Biochemist: How does a binder grip a surface where acidic loops, which like to stay hydrated, lie beside greasy side chains on strands and a helix? That is the problem posed by this DUF6881 domain-containing protein from Micrococcales.

The target sequence is: MISYLKVVWHHEFDDEPVFLFSEIEDGWEIRKVEKFRDGRSQYAGPEGSTGDTMLSETPMPSPAEIAEDPQFTLETIDTEDFDLEWRGAGGG

The starting nanobody is: QVQLVETGGGLVQAGGSLRLSCVASGGTFSELNFGWFRQAPGKERDFVAGISRRRDRTYYQDSVKGRFTISRDNAKNTVYLQMNSLKPEDTAVYYCKALIRRLTGGPLPESVWGRGTLVTVSS

A model of the two together, with the target as the first chain:
């Protein structure tokens, strides 16, 4: 089972990502894109990573658990939304 | 594991000054972004000022620009908020926040709040 998640990370800093996109297979993140306020993106996946982006080394929390933290806003996205961000970050 | 302790709050007359301190422990101070937030009675917690882990970037809410200055001292693991020209509307509990992108390889970034310090500005 594969699902996709967009997490908006609310903060005021230009040098930390504001959007976190995940492709999740059976509770594990298998691809990630981090997008900064200026539109720059970084990725992590099976073929490698850019910048300091890393896949989660533990299972992803549920959407409900993420939503409990007011620093995050989450959206369920589809494959096409995720792939657009993935290609934009250089993931191919 | 990161812990934040704010000090320096108190009662001050309008037009006066205070300096708040936030001492951080339990992490690598130079790798943390810090912010000051405030919560007035009956209001939501609002951003006041921020300083990035690279000390050359600071951020201010419009209502405090020119009056408040955020700074950090890596040798003392301390973040400061210098508050000048204080007004009664600055009365609030002030909180320090540390923003932590990566410490343990976990799925999402983390943040830590201090317990707060009360600032009361009398007219």
């Amino acid at each position: 089972m594969i699902s996709y998640l967009k997490v908006v990370w609310h903060h005021e800093f230009d040098d930390e990502p504001v959007f976190l996109f995940s492709e999740i297979e059976d509770g594990w993140e298998i691809r990630k894109v981090e997008k900064f306020r200026d539109g720059r993106s970084q990725y992590a996946g099976p073929e490698g990573s850019t910048g300091d982006t890393m896949l989660s080394e533990t299972p992803m929390p549920s959407p409900a658990e993420i939503a409990e933290d007011p620093q995050f806003t989450l959206e369920t996205i589809d494959t096409e939304d995720f792939d657009l961000e993935w290609r934009g970050a250089g993931g191919g | 594991q990161v812990q934040l302790v704010e000090t320096g709050g108190g009662l001050v007359q309008a037009g006066g000054s205070l300096r708040l301190s936030c001492v951080a422990s339990g992490g690598t101070f130079s790798e943390l972004n810090f912010g000051w937030f405030r919560q007035a009675p009956g209001k939501e917690r609002d951003f006041v000022a921020g300083i990035s882990r690279r000390r050359d970037r600071t951020y201010y809410q419009d209502s405090v620009k020119g009056r408040f200055t955020i700074s950090r001292d890596n040798a003392k693991n301390t973040v400061y908020l210098q508050m000048n020209s204080l007004k009664p509307e600055d009365t609030a509990v002030y909180y320090c926040k540390a923003l932590i992108r990566r410490l343990t390889g976990g799925p999402l970034p983390e943040s830590v709040w201090g317990r707060g310090t009360l600032v009361t500005v009398s007219s």

Structural biologist: Every structure and outcome here is computed, so binding verdicts describe predicted interface quality, with no experiment behind them. Numbering is sequential along each chain, without an antibody scheme. I mark target residues as such; the rest are the binder's. Each mutant is built on and compared with the current lead, initially the starting nanobody.

Biochemist: Suppose it acquires Phe34Val/Gly106Phe. Which way does binding move?

Structural biologist: Sharply downward, the prediction says. Position 34 in CDR1 only grazes target Phe13 with either side chain. Gly106 in CDR3 brushes target Ser56 and Thr58, and phenylalanine finds no substantial packing there. The loop may need glycine's flexibility, but this pair cannot separate the two effects.

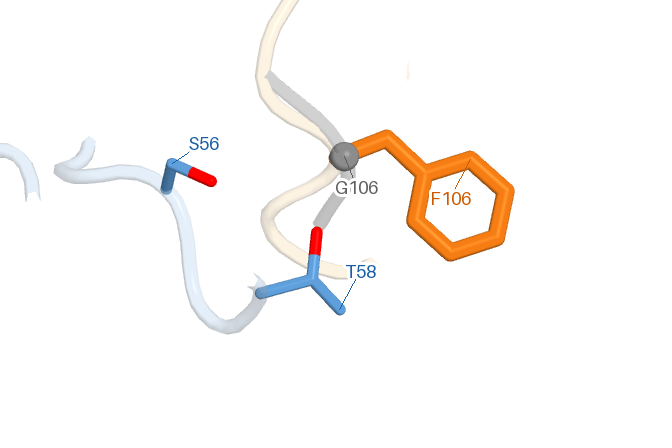
Gly106Phe is shown near target Ser56 and Thr58, with the old side chain gray, the new one orange and target residues blue. Only one of the repeated predictions is pictured each time, with dashes for its possible hydrogen bonds; the text follows the consensus of the predictions, so the two can differ.

Biochemist: Is Gly106Tyr a worse binder than the current lead?

Structural biologist: Yes, it is predicted to be much worse. Tyrosine merely skims target Ser56, Thr58 and Pro61, while Arg101 stops packing against target Glu16. With both aromatics faring badly, I infer that position 106 needs glycine's small size or backbone freedom.

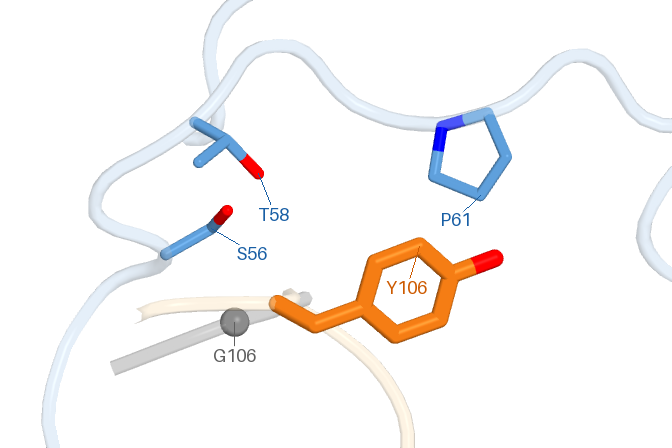
Gly106Tyr is shown with target Ser56, Thr58 and Pro61.

Biochemist: Can Phe34Trp/Gly50Trp/Leu108Phe be regarded as beneficial?

Structural biologist: No, it is modelled as highly detrimental, with no reliable binding arrangement. Phe34 and Gly50 originally lie at the edge of target Phe13, and Leu108 rests against target Ile66 and Phe72. Three enlargements could crowd the interface or the nanobody itself, though none can be singled out.

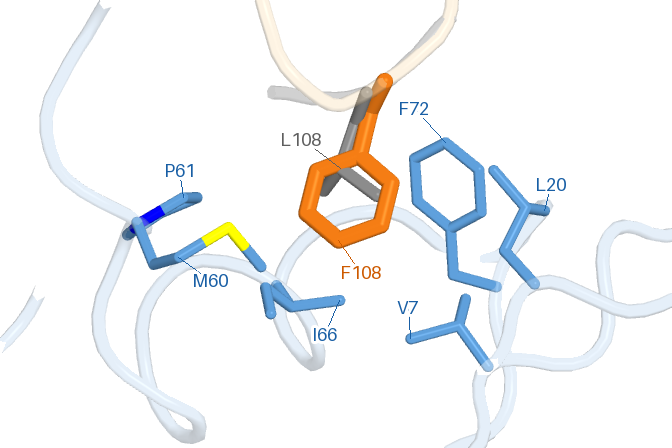
Leu108Phe is shown among target Val7, Leu20, Ile66 and Phe72.

Biochemist: Where would Gly50Ala/Arg102His/Pro109Leu take binding?

Structural biologist: Far downward in the prediction, and the new contacts are too uncertain to describe. The mutant gives up Arg102, which pairs with target Glu34, and Pro109, which nestles against target Trp9, Leu20 and Phe72. Leucine is also hydrophobic, but lacks the ring that may hold CDR3 in shape.

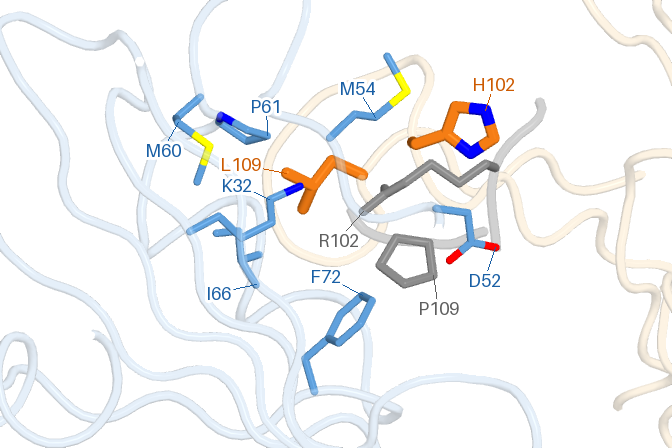
Arg102His/Pro109Leu is shown with target Lys32, Asp52, Met54 and Phe72.

Biochemist: Does Arg57His/Arg101Trp/Gly105Arg bind less well than the current lead?

Structural biologist: Yes, predicted binding is far poorer, with no dependable placement. In the lead, Arg57 pairs with target Asp14, Arg101 with target Glu16, Glu34 and Asp52, and Gly105 makes a backbone hydrogen bond to target Glu57. An arginine added elsewhere probably cannot replace those well-placed charges.

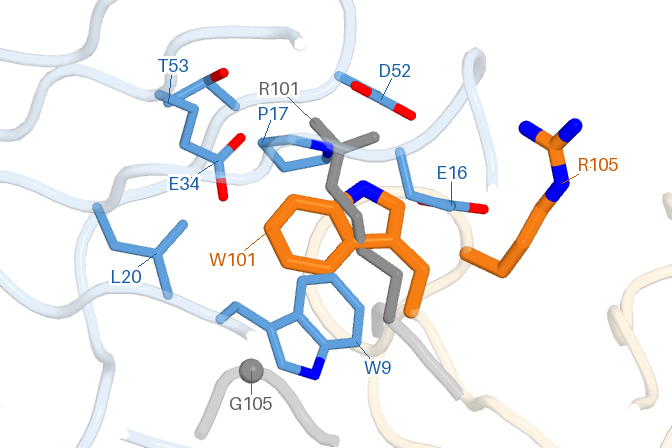
Arg101Trp/Gly105Arg is laid onto the earlier design's pose, beside target Trp9, Glu16, Glu34 and Asp52.

Biochemist: Does Phe34Trp/Tyr59Leu/Ser111Val help engagement?

Structural biologist: No, the computed effect is severely harmful. Tyr59 in CDR2 packs against target Phe13 and hydrogen-bonds to the backbone of target Asp14; leucine instead leans on target Glu12. Val111 still meets target Gln71 but loses serine's hydrogen bond, and position 34 stays peripheral. Removing both hydroxyls plausibly contributes.

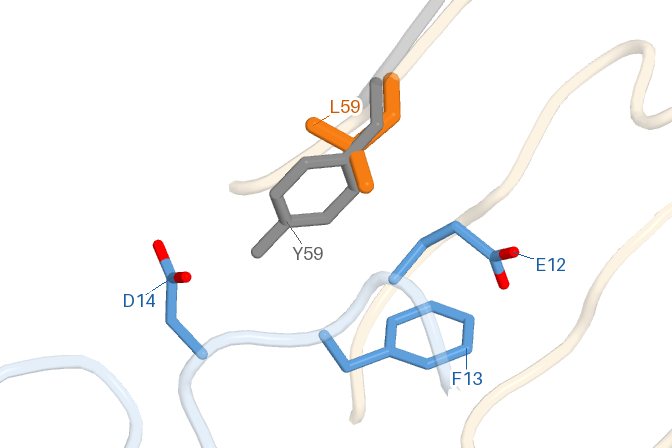
Tyr59Leu is shown with target Glu12, Phe13 and Asp14.

Biochemist: If the lead takes on Ser52Gly/Arg101Asp, what happens to binding?

Structural biologist: It is expected to fall steeply, and no trustworthy complex emerges. Ser52 makes only glancing contact, whereas Arg101 lies against target Trp9 and Pro17 amid its salt bridges. Aspartate would bring negative charge toward an acidic cluster, so repulsion is my suspicion.

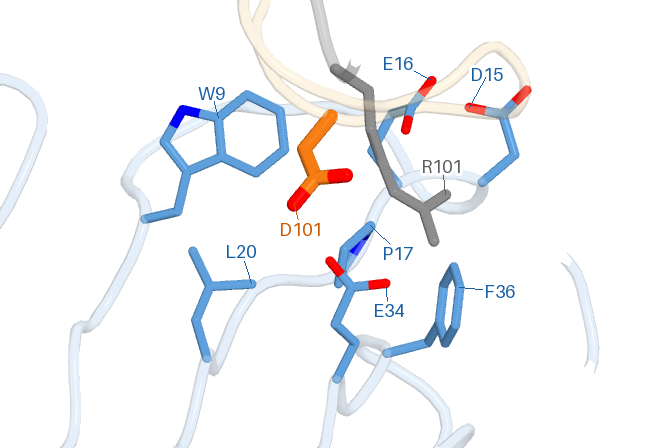
Arg101Asp is laid onto the earlier design's pose, near target Trp9, Glu16, Pro17 and Glu34.

Biochemist: Is Phe34Ile/Arg102Tyr/Leu108Met worse at binding?

Structural biologist: No, it is predicted to be better, and it becomes the current lead. Met108 retains leucine's contacts with target Ile66 and Phe72 and also reaches target Val7. Tyr102 packs against target Asp52, sacrificing the salt bridge to target Glu34 but removing a positive charge near target Lys32. Ile34 remains marginal. Elsewhere, Asn33 gains a hydrogen bond to target Asp15, and Arg101 loses its pairing with target Asp52. Fuller packing and reduced repulsion could both contribute.

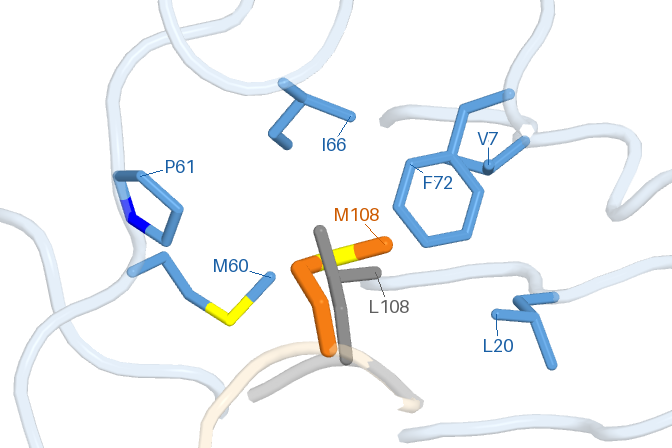
Leu108Met is shown among target Val7, Pro61, Ile66 and Phe72.

Biochemist: Can Arg57Lys be counted as beneficial?

Structural biologist: Yes, modelled binding improves, and the lysine is carried forward. Either side chain at this CDR2 position forms a salt bridge with target Asp14. Arg101 gains a hydrogen bond to target Thr53 while Asn33 loses the one to target Asp15, an exchange that does not clearly explain the gain.

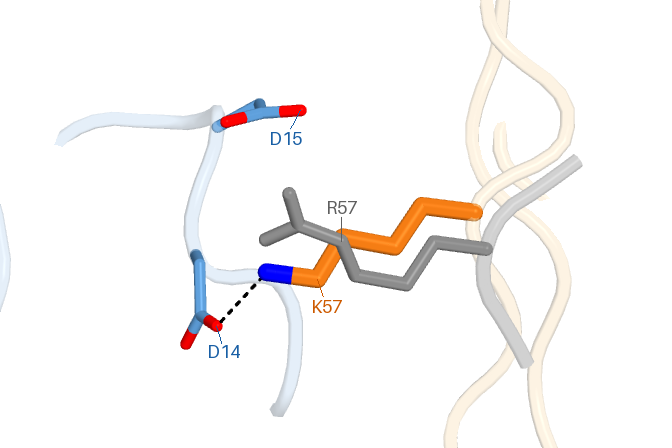
Arg57Lys is shown beside target Asp14 and Asp15.

Biochemist: Which direction does binding take with Ser52Thr/Thr104Ile/Pro107Asn?

Structural biologist: Strongly downward, as computed, despite added contacts. Thr52 settles against target Phe13 and Asp15, and position 104 has no steady partner either way. Asn107 keeps proline's contacts with target Met60 and Pro61, adding target Ser56 and a hydrogen bond to target Thr58. The contacts don't explain the drop; lost proline rigidity is one possibility.

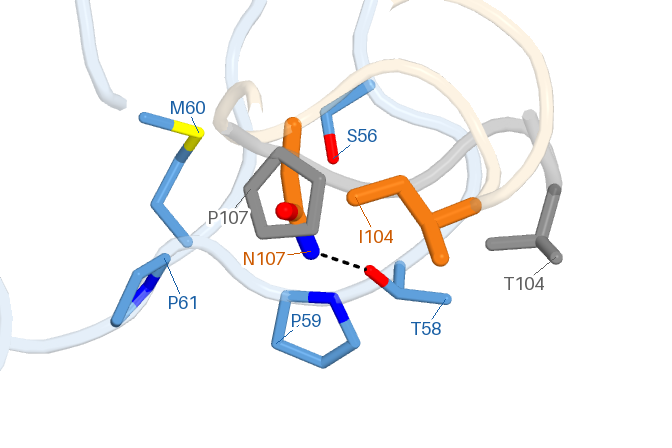
Pro107Asn/Thr104Ile is shown with target Ser56, Thr58, Met60 and Pro61.

Biochemist: Is Arg54Tyr/Pro109Lys a weaker binder than the current lead?

Structural biologist: Yes, far weaker by prediction, with its position on the target unresolved. Arg54 had paired with target Asp52, which neutral tyrosine cannot do as a salt bridge. Lysine would put a charge where proline meets target Trp9, Leu20 and Phe72, and burying charge is costly. Either substitution could be responsible.

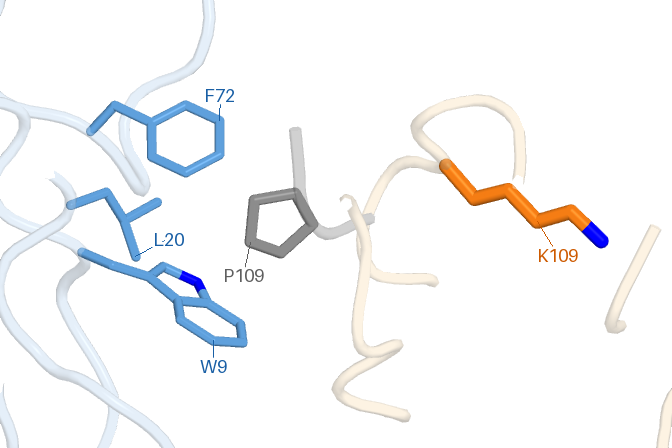
Pro109Lys is laid onto the earlier design's pose, against target Trp9, Leu20 and Phe72.

Biochemist: Does Asn33Ser/Ser52Ala benefit engagement?

Structural biologist: No, it is predicted to be detrimental. Ser33 preserves asparagine's packing with target Phe13 and hydrogen bond to target Glu16, and Ala52 now rests on target Asp15. However, Lys57 loses its salt bridge to target Asp14, and Arg101's contacts shift. The smaller side chains may let the interface settle less favorably.

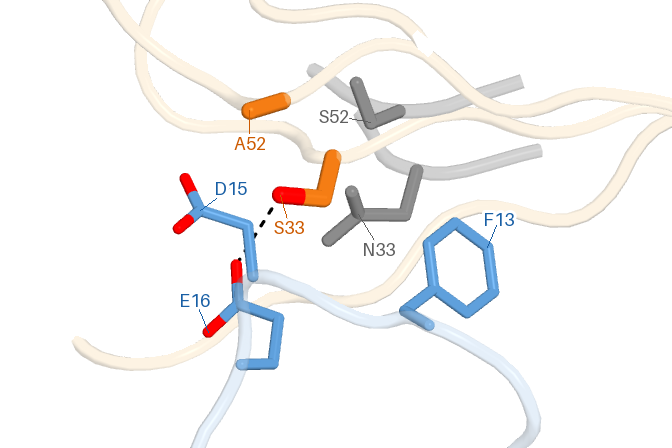
Asn33Ser/Ser52Ala is shown with target Phe13, Asp15 and Glu16.

Biochemist: Imagine the lead with Leu99Ile. Where does binding go?

Structural biologist: Probably nowhere; the prediction is about level, so the lead stands. Both isomers at this CDR3 position pack against target Trp9, His11 and Phe13. Arg101 regains its salt bridge to target Asp52 but loses its hydrogen bond to target Thr53, and the surrounding changes seem to cancel.

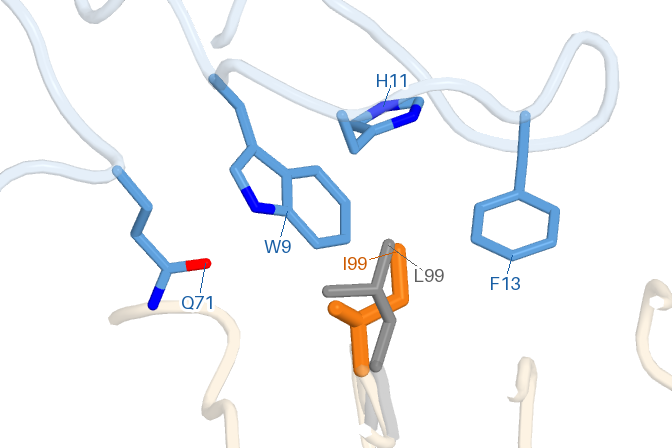
Leu99Ile is shown with target Trp9, His11, Phe13 and Gln71.

Biochemist: Does Gly50Asn/Tyr59Arg bind worse than the current lead?

Structural biologist: Yes, it is modelled as worse. Both new side chains hydrogen-bond to the backbone of target Glu12, Asn50 packs against target Phe13, and Arg59 pairs with target Asp14. But tyrosine's ring packing and its bond to the target Asp14 backbone disappear, and Arg59 approaches target Arg37. Those costs apparently outweigh the gains.

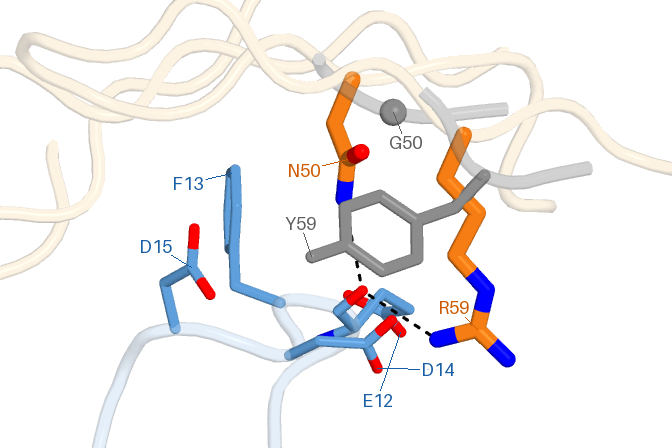
Gly50Asn/Tyr59Arg is shown along target Glu12, Phe13, Asp14 and Asp15.

Biochemist: Can Leu99Ile/Thr104Glu be considered helpful?

Structural biologist: Yes, predicted binding improves, making this the current lead. Ile99 keeps the same partners, and Tyr102 gains a hydrogen bond to the backbone of target Met54. Since Leu99Ile alone is neutral, Glu104 appears to make the difference, at least alongside isoleucine. Like threonine, it has no persistent target contact, so its effect may be indirect.

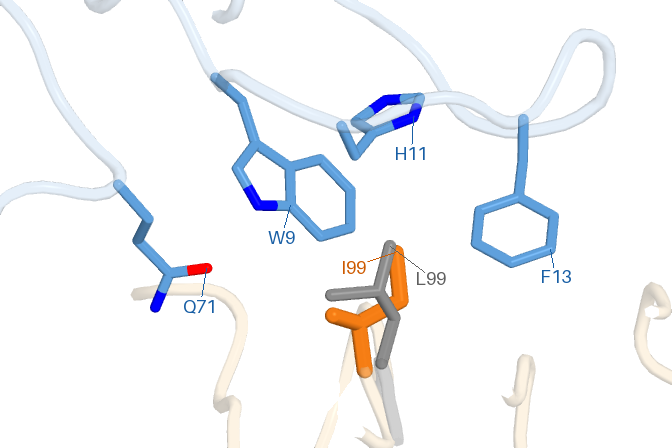
Leu99Ile is shown beside target Trp9, His11 and Phe13.

Biochemist: Which way would Met108Leu move binding?

Structural biologist: Downward, according to the prediction. Leucine holds target Ile66 and Phe72 but loses methionine's contacts with target Val7 and Pro61, and Arg101 slips off target Trp9. This reversal isolates position 108, suggesting that the longer, flexible chain fills this hydrophobic patch better.

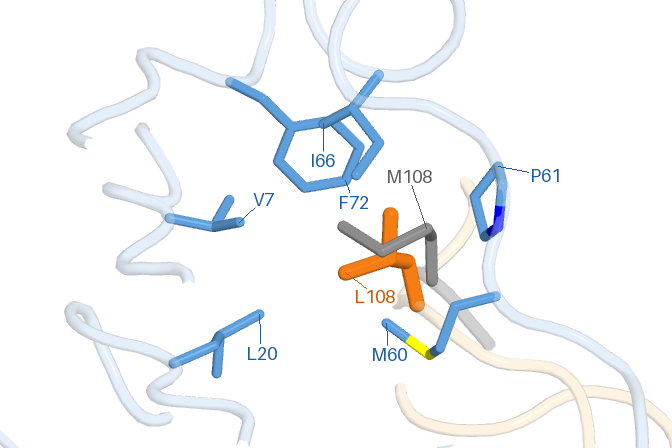
Met108Leu is shown among target Val7, Pro61, Ile66 and Phe72.

Biochemist: Is Asn33Phe/Pro109Met poorer at binding?

Structural biologist: Yes, it is expected to be much poorer, and no credible binding geometry appears. Phenylalanine cannot supply Asn33's hydrogen bond to target Glu16, and methionine lacks proline's constraint beside target Trp9, Leu20 and Phe72. Every mutant replacing Pro109 fares badly, although each carries other substitutions too.

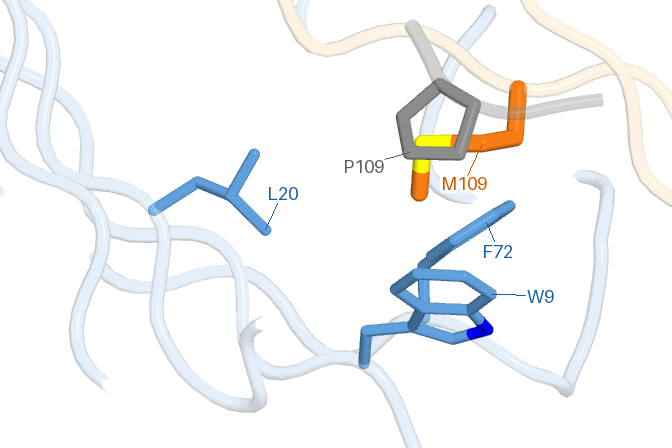
Pro109Met is shown with target Trp9, Leu20 and Phe72.

Biochemist: Which design comes out best overall?

Structural biologist: The one carrying Phe34Ile/Arg57Lys/Leu99Ile/Arg102Tyr/Thr104Glu/Leu108Met. It is predicted to bind far better than the start, with a confidently modelled interface.

Its sequence is: QVQLVETGGGLVQAGGSLRLSCVASGGTFSELNIGWFRQAPGKERDFVAGISRRRDKTYYQDSVKGRFTISRDNAKNTVYLQMNSLKPEDTAVYYCKAIIRYLEGGPMPESVWGRGTLVTVSS

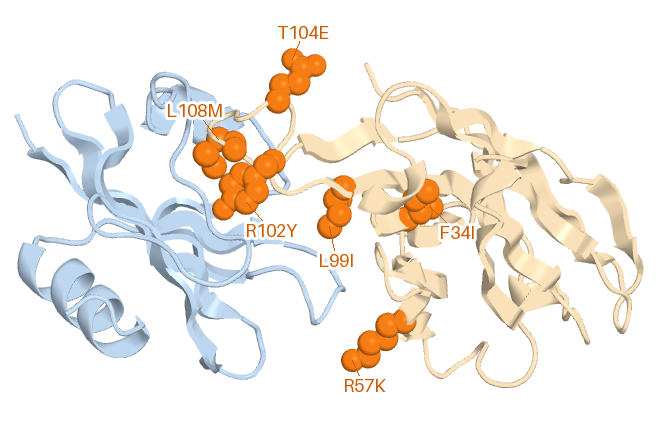
The whole final complex shows the target in pale blue and the binder in pale orange, with side chains that differ from the start as orange spheres.

Biochemist: So what does this target want from a binder?

Structural biologist: The predictions favor precisely placed positive charges: Arg53, Arg54, Arg55 and Lys57 facing the target's acidic loops, and Arg101 bridging target Glu16 and Glu34. They also favor side chains that combine packing with hydrogen bonding, namely Asn33 and Tyr59 around target Phe13, and Tyr102 by target Glu34 and Met54.

For the hydrophobic surface, they favor leucine or isoleucine at 99 and a long, flexible methionine at 108 between prolines 107 and 109, with glycines retained at 105 and 106 and glutamate at 104. They argue against aromatics at 106 and shortening Met108 to leucine. Less certainly, because those substitutions come in combinations, they discourage replacing Arg101, Tyr59 or either proline, and placing positive charge near target Lys32 or Arg37.